Designing a minibinder against a bacterial PadR domain

The binder covers a surface of the bacterial transcription regulator PadR N-terminal domain-containing protein that runs from a patch of helices to a neighbouring strand and loop. It is an 80-residue minibinder with three helices, and the first lies along this surface. Nothing here was tested in a laboratory: all structures and all changes in binding are computed.

Target sequence: MGRTASSGALTESIFYILLRLHRPAHGYALMKDIAQMTDGRVNLGAGSLYGALDTLQKKGWISALEEFPQDRKIEYVITDIGKQYFEKEILRLRELLQNAEKVKETENENDR

Starting binder: SEAEEQIVRDLVSMYDDLIYLRKLVKRSPNENSYRKVRRVLRYFRRMYRKWRRQGASEDALRQLRRLIRAVEELLRKFSQ

Predicted starting complex, target first:
């Protein structure tokens, strides 16, 4: 399975979709919850969301629960493969933060 | 606004309808399945005219146009 972004990093939209789908959700709930979690900063439209959901399903990172739901609302949930890629992103972000904090420590020691 | 929120809910429902129709015609490529596709297409077209009259955003209209084209493609495959 290829990388989600050209550099191997997840886009912010993909990150929040995978984060929210640690619990099952249908598309409308997913849109609303991501906007709420980010105070409106990440505000996915339906087309963008469903395009991303299609891509993530094809990669095997999420799955649809109940292929033909009774009310035709499709719920999605992260897979074990998706969780592995999500955790890889967490490690990448920790490394970035650690390196940034080292530079900040050096600046503070020099009494700017 | 309440009207903009309803359009978003309707779009989500329409994307779910498209997914359902794709699976339906893949599993049961028969006249009953394509009758449902035609019914959904008529509904999407009716909603497009309604949203245009109501002054819906260009983004909403663009998404519904894309959905309409996707459903039309399902019908073209049946006629082949």
């Amino acid at each position: 399975m290829g990388r989600t972004a050209s550099s191997g990093a997840l886009t912010e939209s993909i990150f929040y979709i995978l984060l929210r789908l640690h619990r099952p959700a249908h598309g409308y709930a997913l849109m609303k919850d991501i906007a709420q979690m980010t105070d409106g900063r990440v505000n996915l439209g339906a087309g963008s969301l469903y395009g991303a959901l299609d891509t993530l399903q094809k990669k095997g990172w999420i799955s649809a629960l109940e292929e033909f739901p009774q009310d035709r609302k499709i719920e999605y949930v992260i897979t074990d493969i998706g969780k592995q890629y999500f955790e890889k992103e967490i490690l990448r972000l920790r490394e970035l933060l650690q390196n940034a904090e080292k530079v900040k420590e050096t600046e503070n020691e020099n009494d700017r | 606004s309440e009207a903009e929120e309803q359009i978003v809910r309707d779009l989500v429902s329409m994307y779910d309808d498209l997914i359902y129709l794709r699976k339906l015609v893949k599993r049961s490529p028969n006249e009953n399945s394509y009758r449902k596709v035609r019914r959904v297409l008529r509904y999407f077209r009716r909603m497009y005219r309604k949203w245009r009259r109501q002054g819906a955003s260009e983004d909403a209209l663009r998404q519904l146009r894309r959905l309409i084209r996707a459903v039309e493609e399902l019908l073209r495959k049946f006629s082949q």

Every substitution is in the binder. Each round builds on the running best, initially the starting binder, and is compared with it.

Round 1. Q: On helix 1, R9 rests against target Y28 and L24 grazes target F68. What does R9→K + L24→Q do?
A: The modelled interaction gets much stronger, and both substitutions carry forward. K9 still lies against Y28, while Q24 meets F68 more fully. These modest contact changes hardly explain so large a gain, and neither substitution can be credited alone.

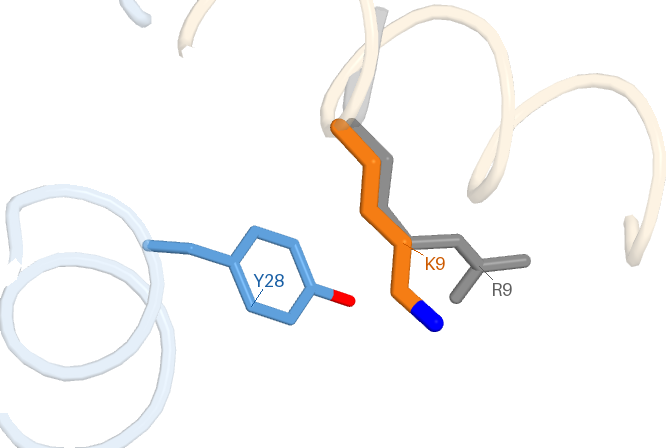
R9→K beside target Y28, with the old side chain gray, the new one orange and target residues blue. Each close-up shows one of several predicted models, with close polar atoms joined by dashes; a bond that most other predictions lack is treated as absent in the text.

Round 2. Q: K9 leans on target Y28, while D16 hydrogen-bonds to target H26 and Y50 and touches I74. How does K9→E + D16→L fare?
A: It comes out far behind in the prediction, with no reliable binding pose. Leucine cannot make aspartate's side-chain hydrogen bonds, a plausible cause, although the charge reversal at binder position 9 may contribute.

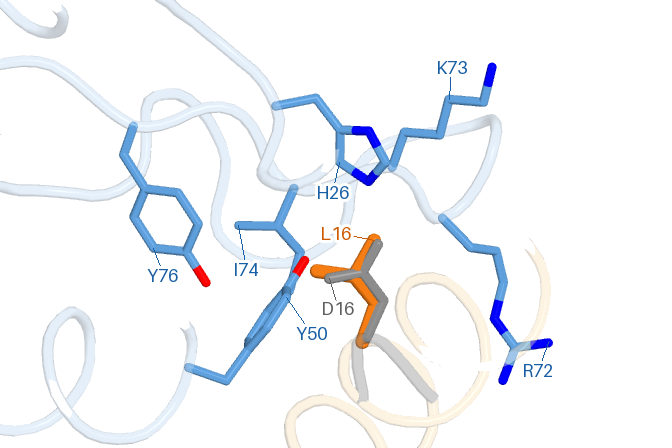
D16→L, laid onto the earlier design's pose, among target H26, Y50, R72, K73, I74 and Y76.

Round 3. Q: V8 touches target M31, and K9 touches target Y28. What follows from V8→L + K9→E?
A: The modelled interaction weakens, although L8 reaches both Y28 and M31 and E9 stays against Y28. The contacts do not explain the loss, but glutamate at binder position 9 is shared with round 2.

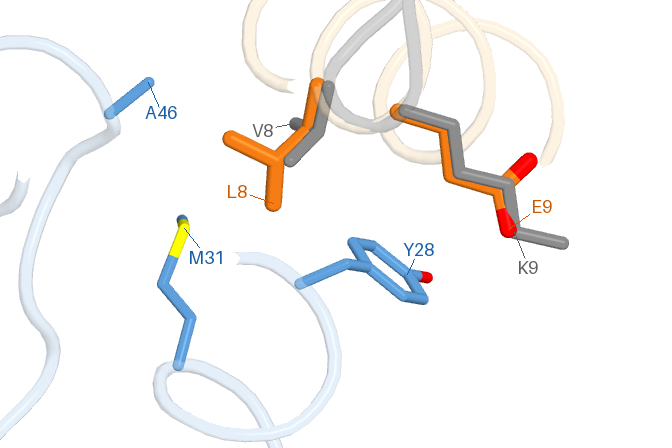
V8→L + K9→E near target Y28, M31 and A46.

Round 4. Q: Y15 covers target A46, G47 and Y50, and Y20 sits against target F68 and R72. What about Y15→F + Y20→W?
A: The prediction is essentially level, so the running best stays. Both new rings keep the same partners, suggesting that aromatic surface matters more here than the tyrosine hydroxyls. Binder K23 gains a hydrogen bond to the backbone of target E67, while binder Q24 and R27 lose contacts with that loop.

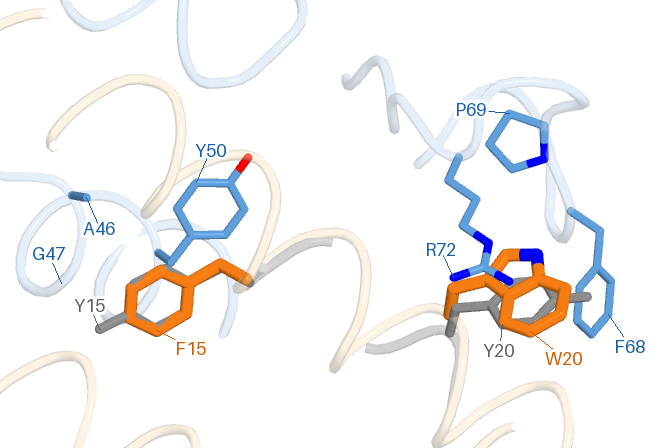
Y15→F + Y20→W with target A46, G47, Y50, F68, P69 and R72.

Round 5. Q: D17 forms a salt bridge with target R72, and Y20 touches both that arginine and target F68. Where does D17→Y + Y20→K land?
A: Behind the running best in the prediction. Y17 only brushes R72, and K20 leaves F68, touching R72 and I74 and hydrogen-bonding to the R72 backbone. Binder Q24 and R27 also lose loop contacts. Replacing an acid and a ring with a ring and a base probably suits the positive arginine poorly.

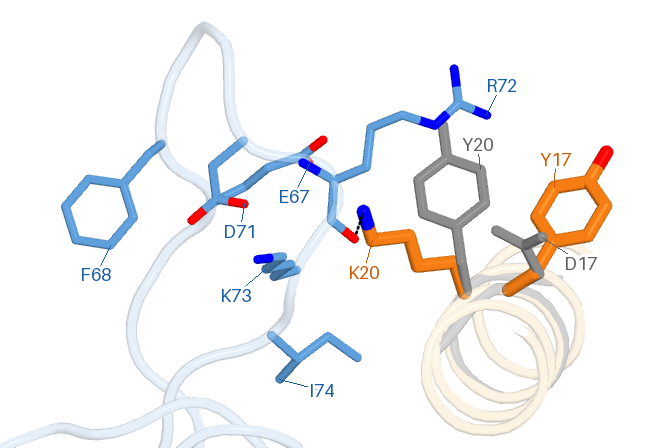
D17→Y + Y20→K beside target E67, F68, R72 and I74.

Round 6. Q: E5 hydrogen-bonds to target Y28, the ring that K9 rests on. What is the effect of E5→P + K9→E?
A: The modelled interaction gets weaker. P5 makes no lasting target contact, though E9 now both touches Y28 and hydrogen-bonds to it. Proline may disturb helix 1. Every variant with E9 has also lost ground, but always alongside another substitution.

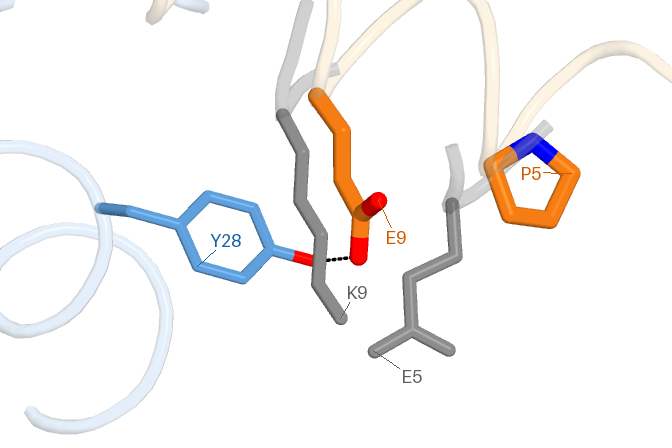
E5→P + K9→E next to target Y28.

Round 7. Q: V12 lies against target Y28 and Y50, while V40, on helix 2, has no steady partner on the target. How does V12→F + V40→D compare?
A: It comes out ahead in the prediction and becomes the running best. F12 contacts target G27, Y28, M31, A46, L49 and Y50, and makes a backbone hydrogen bond with Y50. D40 adds a salt bridge to target R72. Filling a largely nonpolar pocket and pairing a charge could both help, apparently outweighing the lost links from binder V8 to target M31 and binder D16 to target H26.

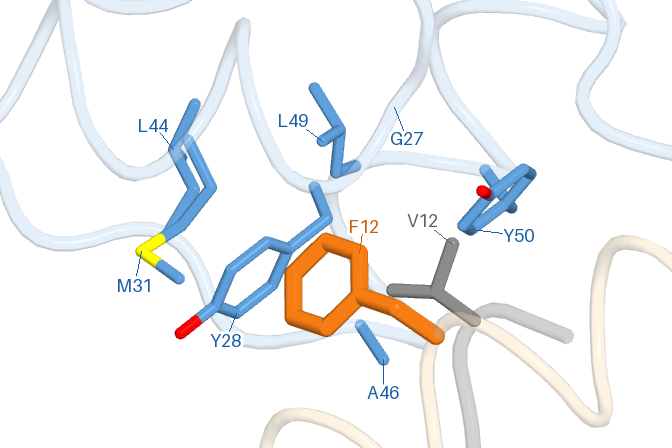
V12→F among target G27, Y28, M31, L44, A46, L49 and Y50.

Round 8. Q: L11 just reaches target A46, and Y15 spans target A46, G47 and Y50. What happens with L11→V + Y15→L?
A: The modelled interaction is weaker. V11 remains marginal, and L15 loses G47. Despite new contacts elsewhere, binder F12 loses its hydrogen bond and binder D17 lets go of target R72. A flat ring may cover the glycine better than branched leucine can.

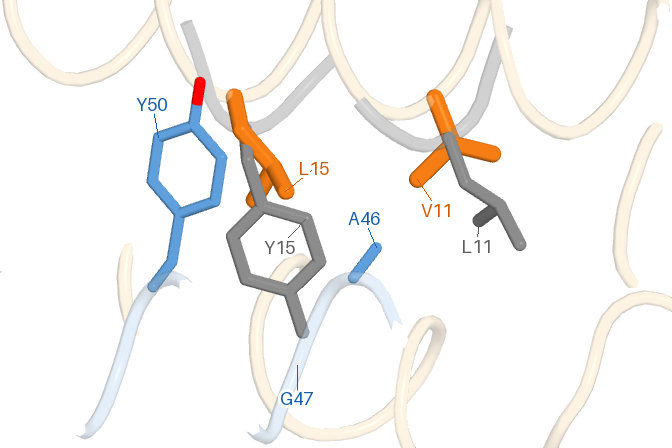
L11→V + Y15→L facing target A46, G47 and Y50.

Round 9. Q: K9 sits on target Y28, and D16 hydrogen-bonds to target Y50. What does the prediction make of K9→Y + D16→T?
A: The pair falls far behind, and the binder has no dependable placement. Threonine is polar but lacks aspartate's charge and reach. This echoes round 2, although both rounds also change binder position 9.

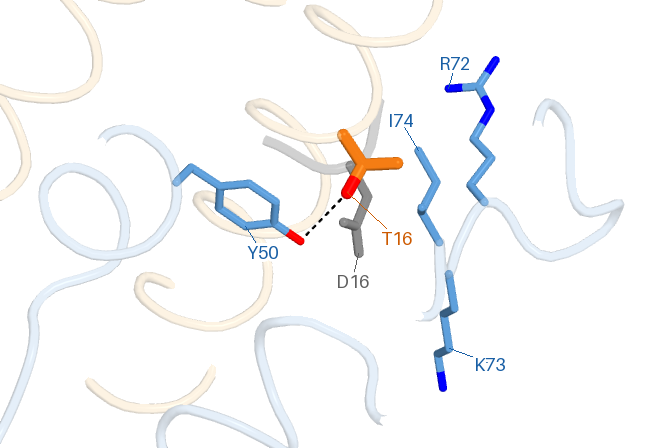
D16→T near target Y50, R72, K73 and I74.

Round 10. Q: K23 rests on target F68, and D40 pairs with target R72. How does K23→Y + D40→M turn out?
A: The modelled interaction loses strength. Y23 spreads over target E67, F68 and I74, but M40 makes no stable contact, and binder F12 loses its hydrogen bond. The broader packing may not make up for the missing salt bridge.

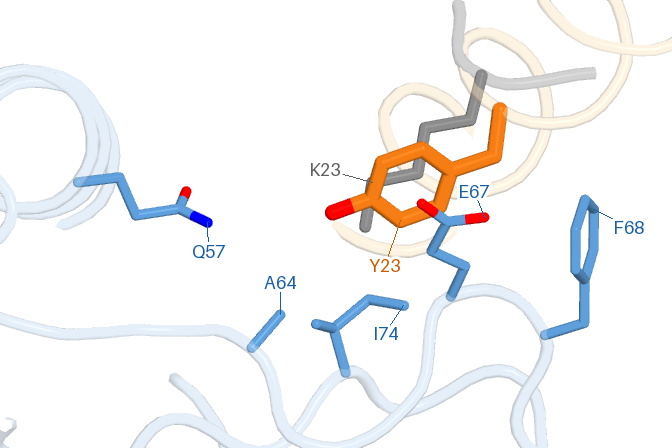
K23→Y with target Q57, A64, E67, F68 and I74.

Round 11. Q: L11 skims target A46, and F12 occupies the pocket between target Y28 and Y50. What comes of L11→W + F12→W?
A: A much weaker modelled interaction, with no trustworthy pose. Adjacent tryptophans may be too bulky for this site, though either could be responsible.

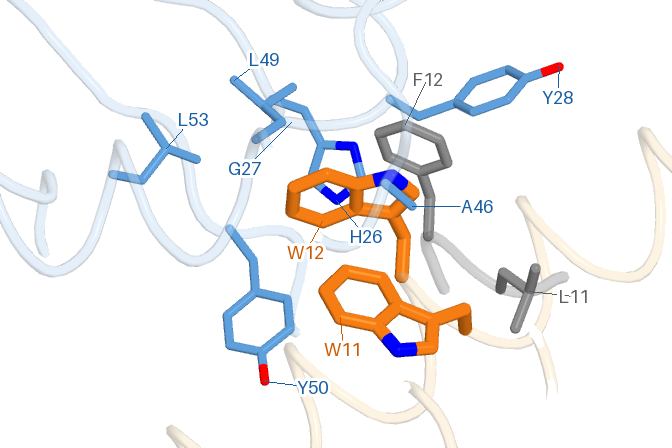
L11→W + F12→W near target G27, Y28, A46, L49 and Y50.

Round 12. Q: K9 contacts target Y28, and Y15 contacts target A46, G47 and Y50. Where does K9→M + Y15→K leave the design?
A: It comes out behind in the prediction. M9 keeps Y28, but K15 misses G47 and binder F12 loses its hydrogen bond. Both losses also accompanied L15, which supports a preference for a ring at binder position 15.

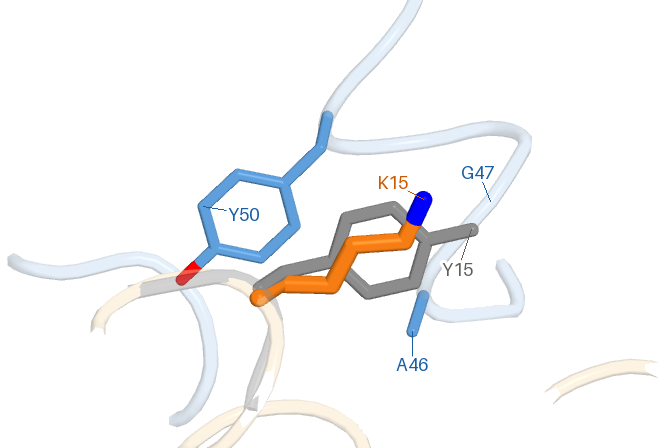
Y15→K beside target A46, G47 and Y50.

Round 13. Q: L11 makes glancing contact with target A46, and R27, late in helix 1, lies on target F68. What does L11→F + R27→Q bring?
A: The modelled interaction weakens sharply, and the pose becomes uncertain. As in round 11, a ring at binder position 11 may crowd the interface, but losing the arginine could also matter.

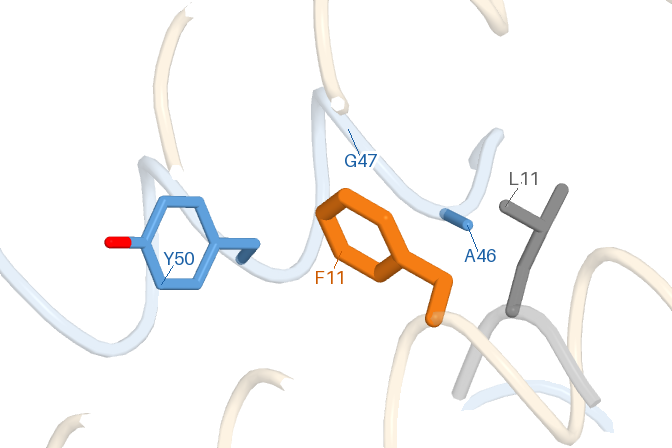
L11→F near target A46, G47 and Y50.

Round 14. Q: D16 hydrogen-bonds to target Y50, and D17 lies against target R72 in a salt bridge. How does D16→M + D17→W perform?
A: It finishes far behind in the prediction, without a credible pose. Neither large, uncharged replacement can reproduce the carboxylate's interactions, which likely help position helix 1.

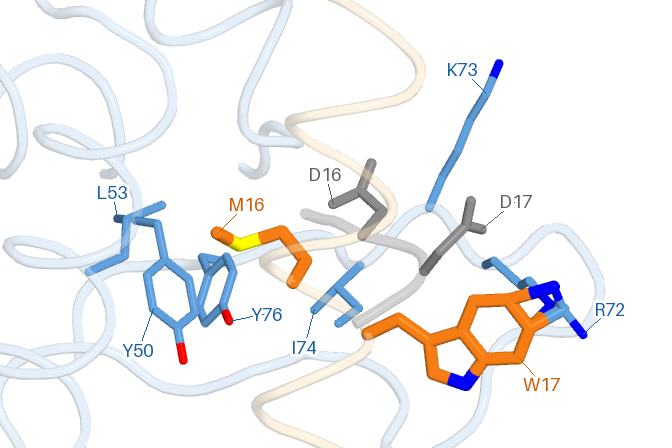
D16→M + D17→W among target Y50, L53, R72, K73, I74 and Y76.

Round 15. Q: Q24 now only grazes target F68, and A70, on helix 3, has no steady target contact. What results from Q24→L + A70→G?
A: The modelled interaction gets stronger, and both substitutions are kept. L24, the starting residue restored, settles against F68, and binder K23 gains contact with target E67. Leucine plausibly suits the phenyl ring, though it barely reached it in the starting design. G70 stays off the interface, so contacts cannot explain any part it plays.

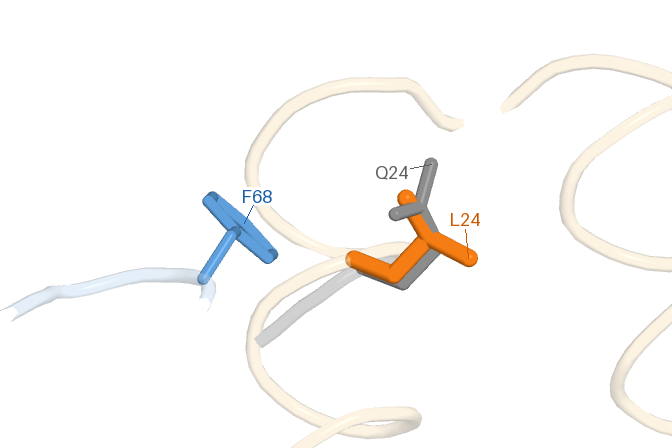
Q24→L next to target F68.

Round 16. Q: Y20 lies against target F68 and R72, and D40 forms a salt bridge with that arginine. What is the verdict on Y20→E + D40→R?
A: The design comes out far behind in the prediction. E20 touches only target I74, and R40 finds no steady partner. Binder D17 loses its salt bridge, and binder K23 leaves target E67 and F68. Removing the ring while turning an acid near R72 into a base probably loosens the hold on the whole loop.

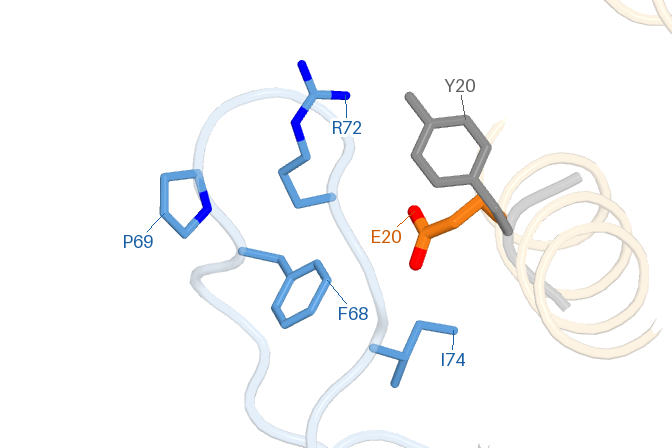
Y20→E with target F68, P69, R72 and I74.

Round 17. Q: L11 sits at the edge of target A46, and F12 nestles among target Y28, M31, L49 and Y50. What does L11→W + F12→L do?
A: The modelled interaction gets far weaker, and no convincing pose emerges. Leucine may underfill the pocket, but the smaller valine supported a pose earlier. Every variant with a ring at binder position 11 loses its pose, making W11 the likelier cause.

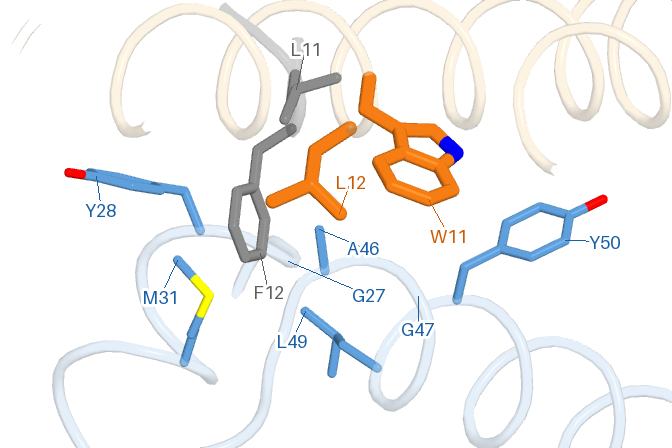
L11→W + F12→L among target G27, Y28, M31, A46, G47, L49 and Y50.

The best design overall comes from round 15. It differs from the start by R9→K + V12→F + V40→D + A70→G, comes out far ahead of it in the prediction, and has a confidently modelled interface.

Final binder: SEAEEQIVKDLFSMYDDLIYLRKLVKRSPNENSYRKVRRDLRYFRRMYRKWRRQGASEDALRQLRRLIRGVEELLRKFSQ

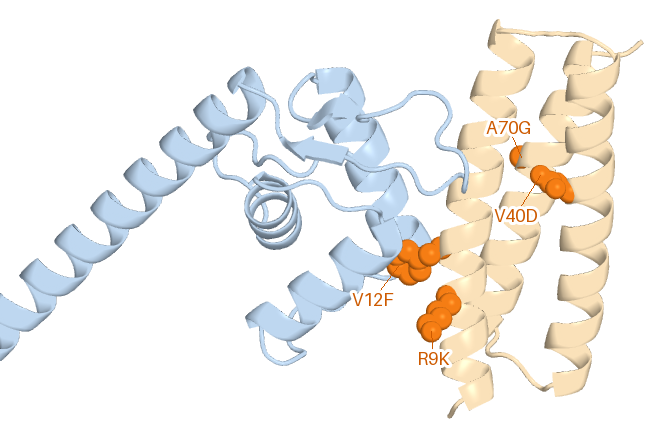
The final complex, with the target pale blue, the binder pale orange and side chains that differ from the start as orange spheres.

What does this target want from a binder? Because substitutions came in pairs, single-position preferences are inferences. At the target's helical patch, the predictions favor binder K9 against Y28, F12 in the pocket between Y28 and Y50, a tyrosine or phenylalanine at position 15 over A46 and G47, and D16 hydrogen-bonded to Y50. Binder I19 bridges target Y50 and I74, and binder Q63 bonds to the target G47 backbone, though neither was varied.

At the target's loop, the predictions favor acids at binder positions 17 and 40 for R72, and a tyrosine or tryptophan at position 20 against F68 and R72. Binder K23, L24 and R27 complete the cover of F68, with K23 and R27 also engaging target E67.

The predictions argue against rings at binder position 11, replacing D16, glutamate at position 9, non-aromatic side chains at 15 or 20, and giving up either acid beside target R72.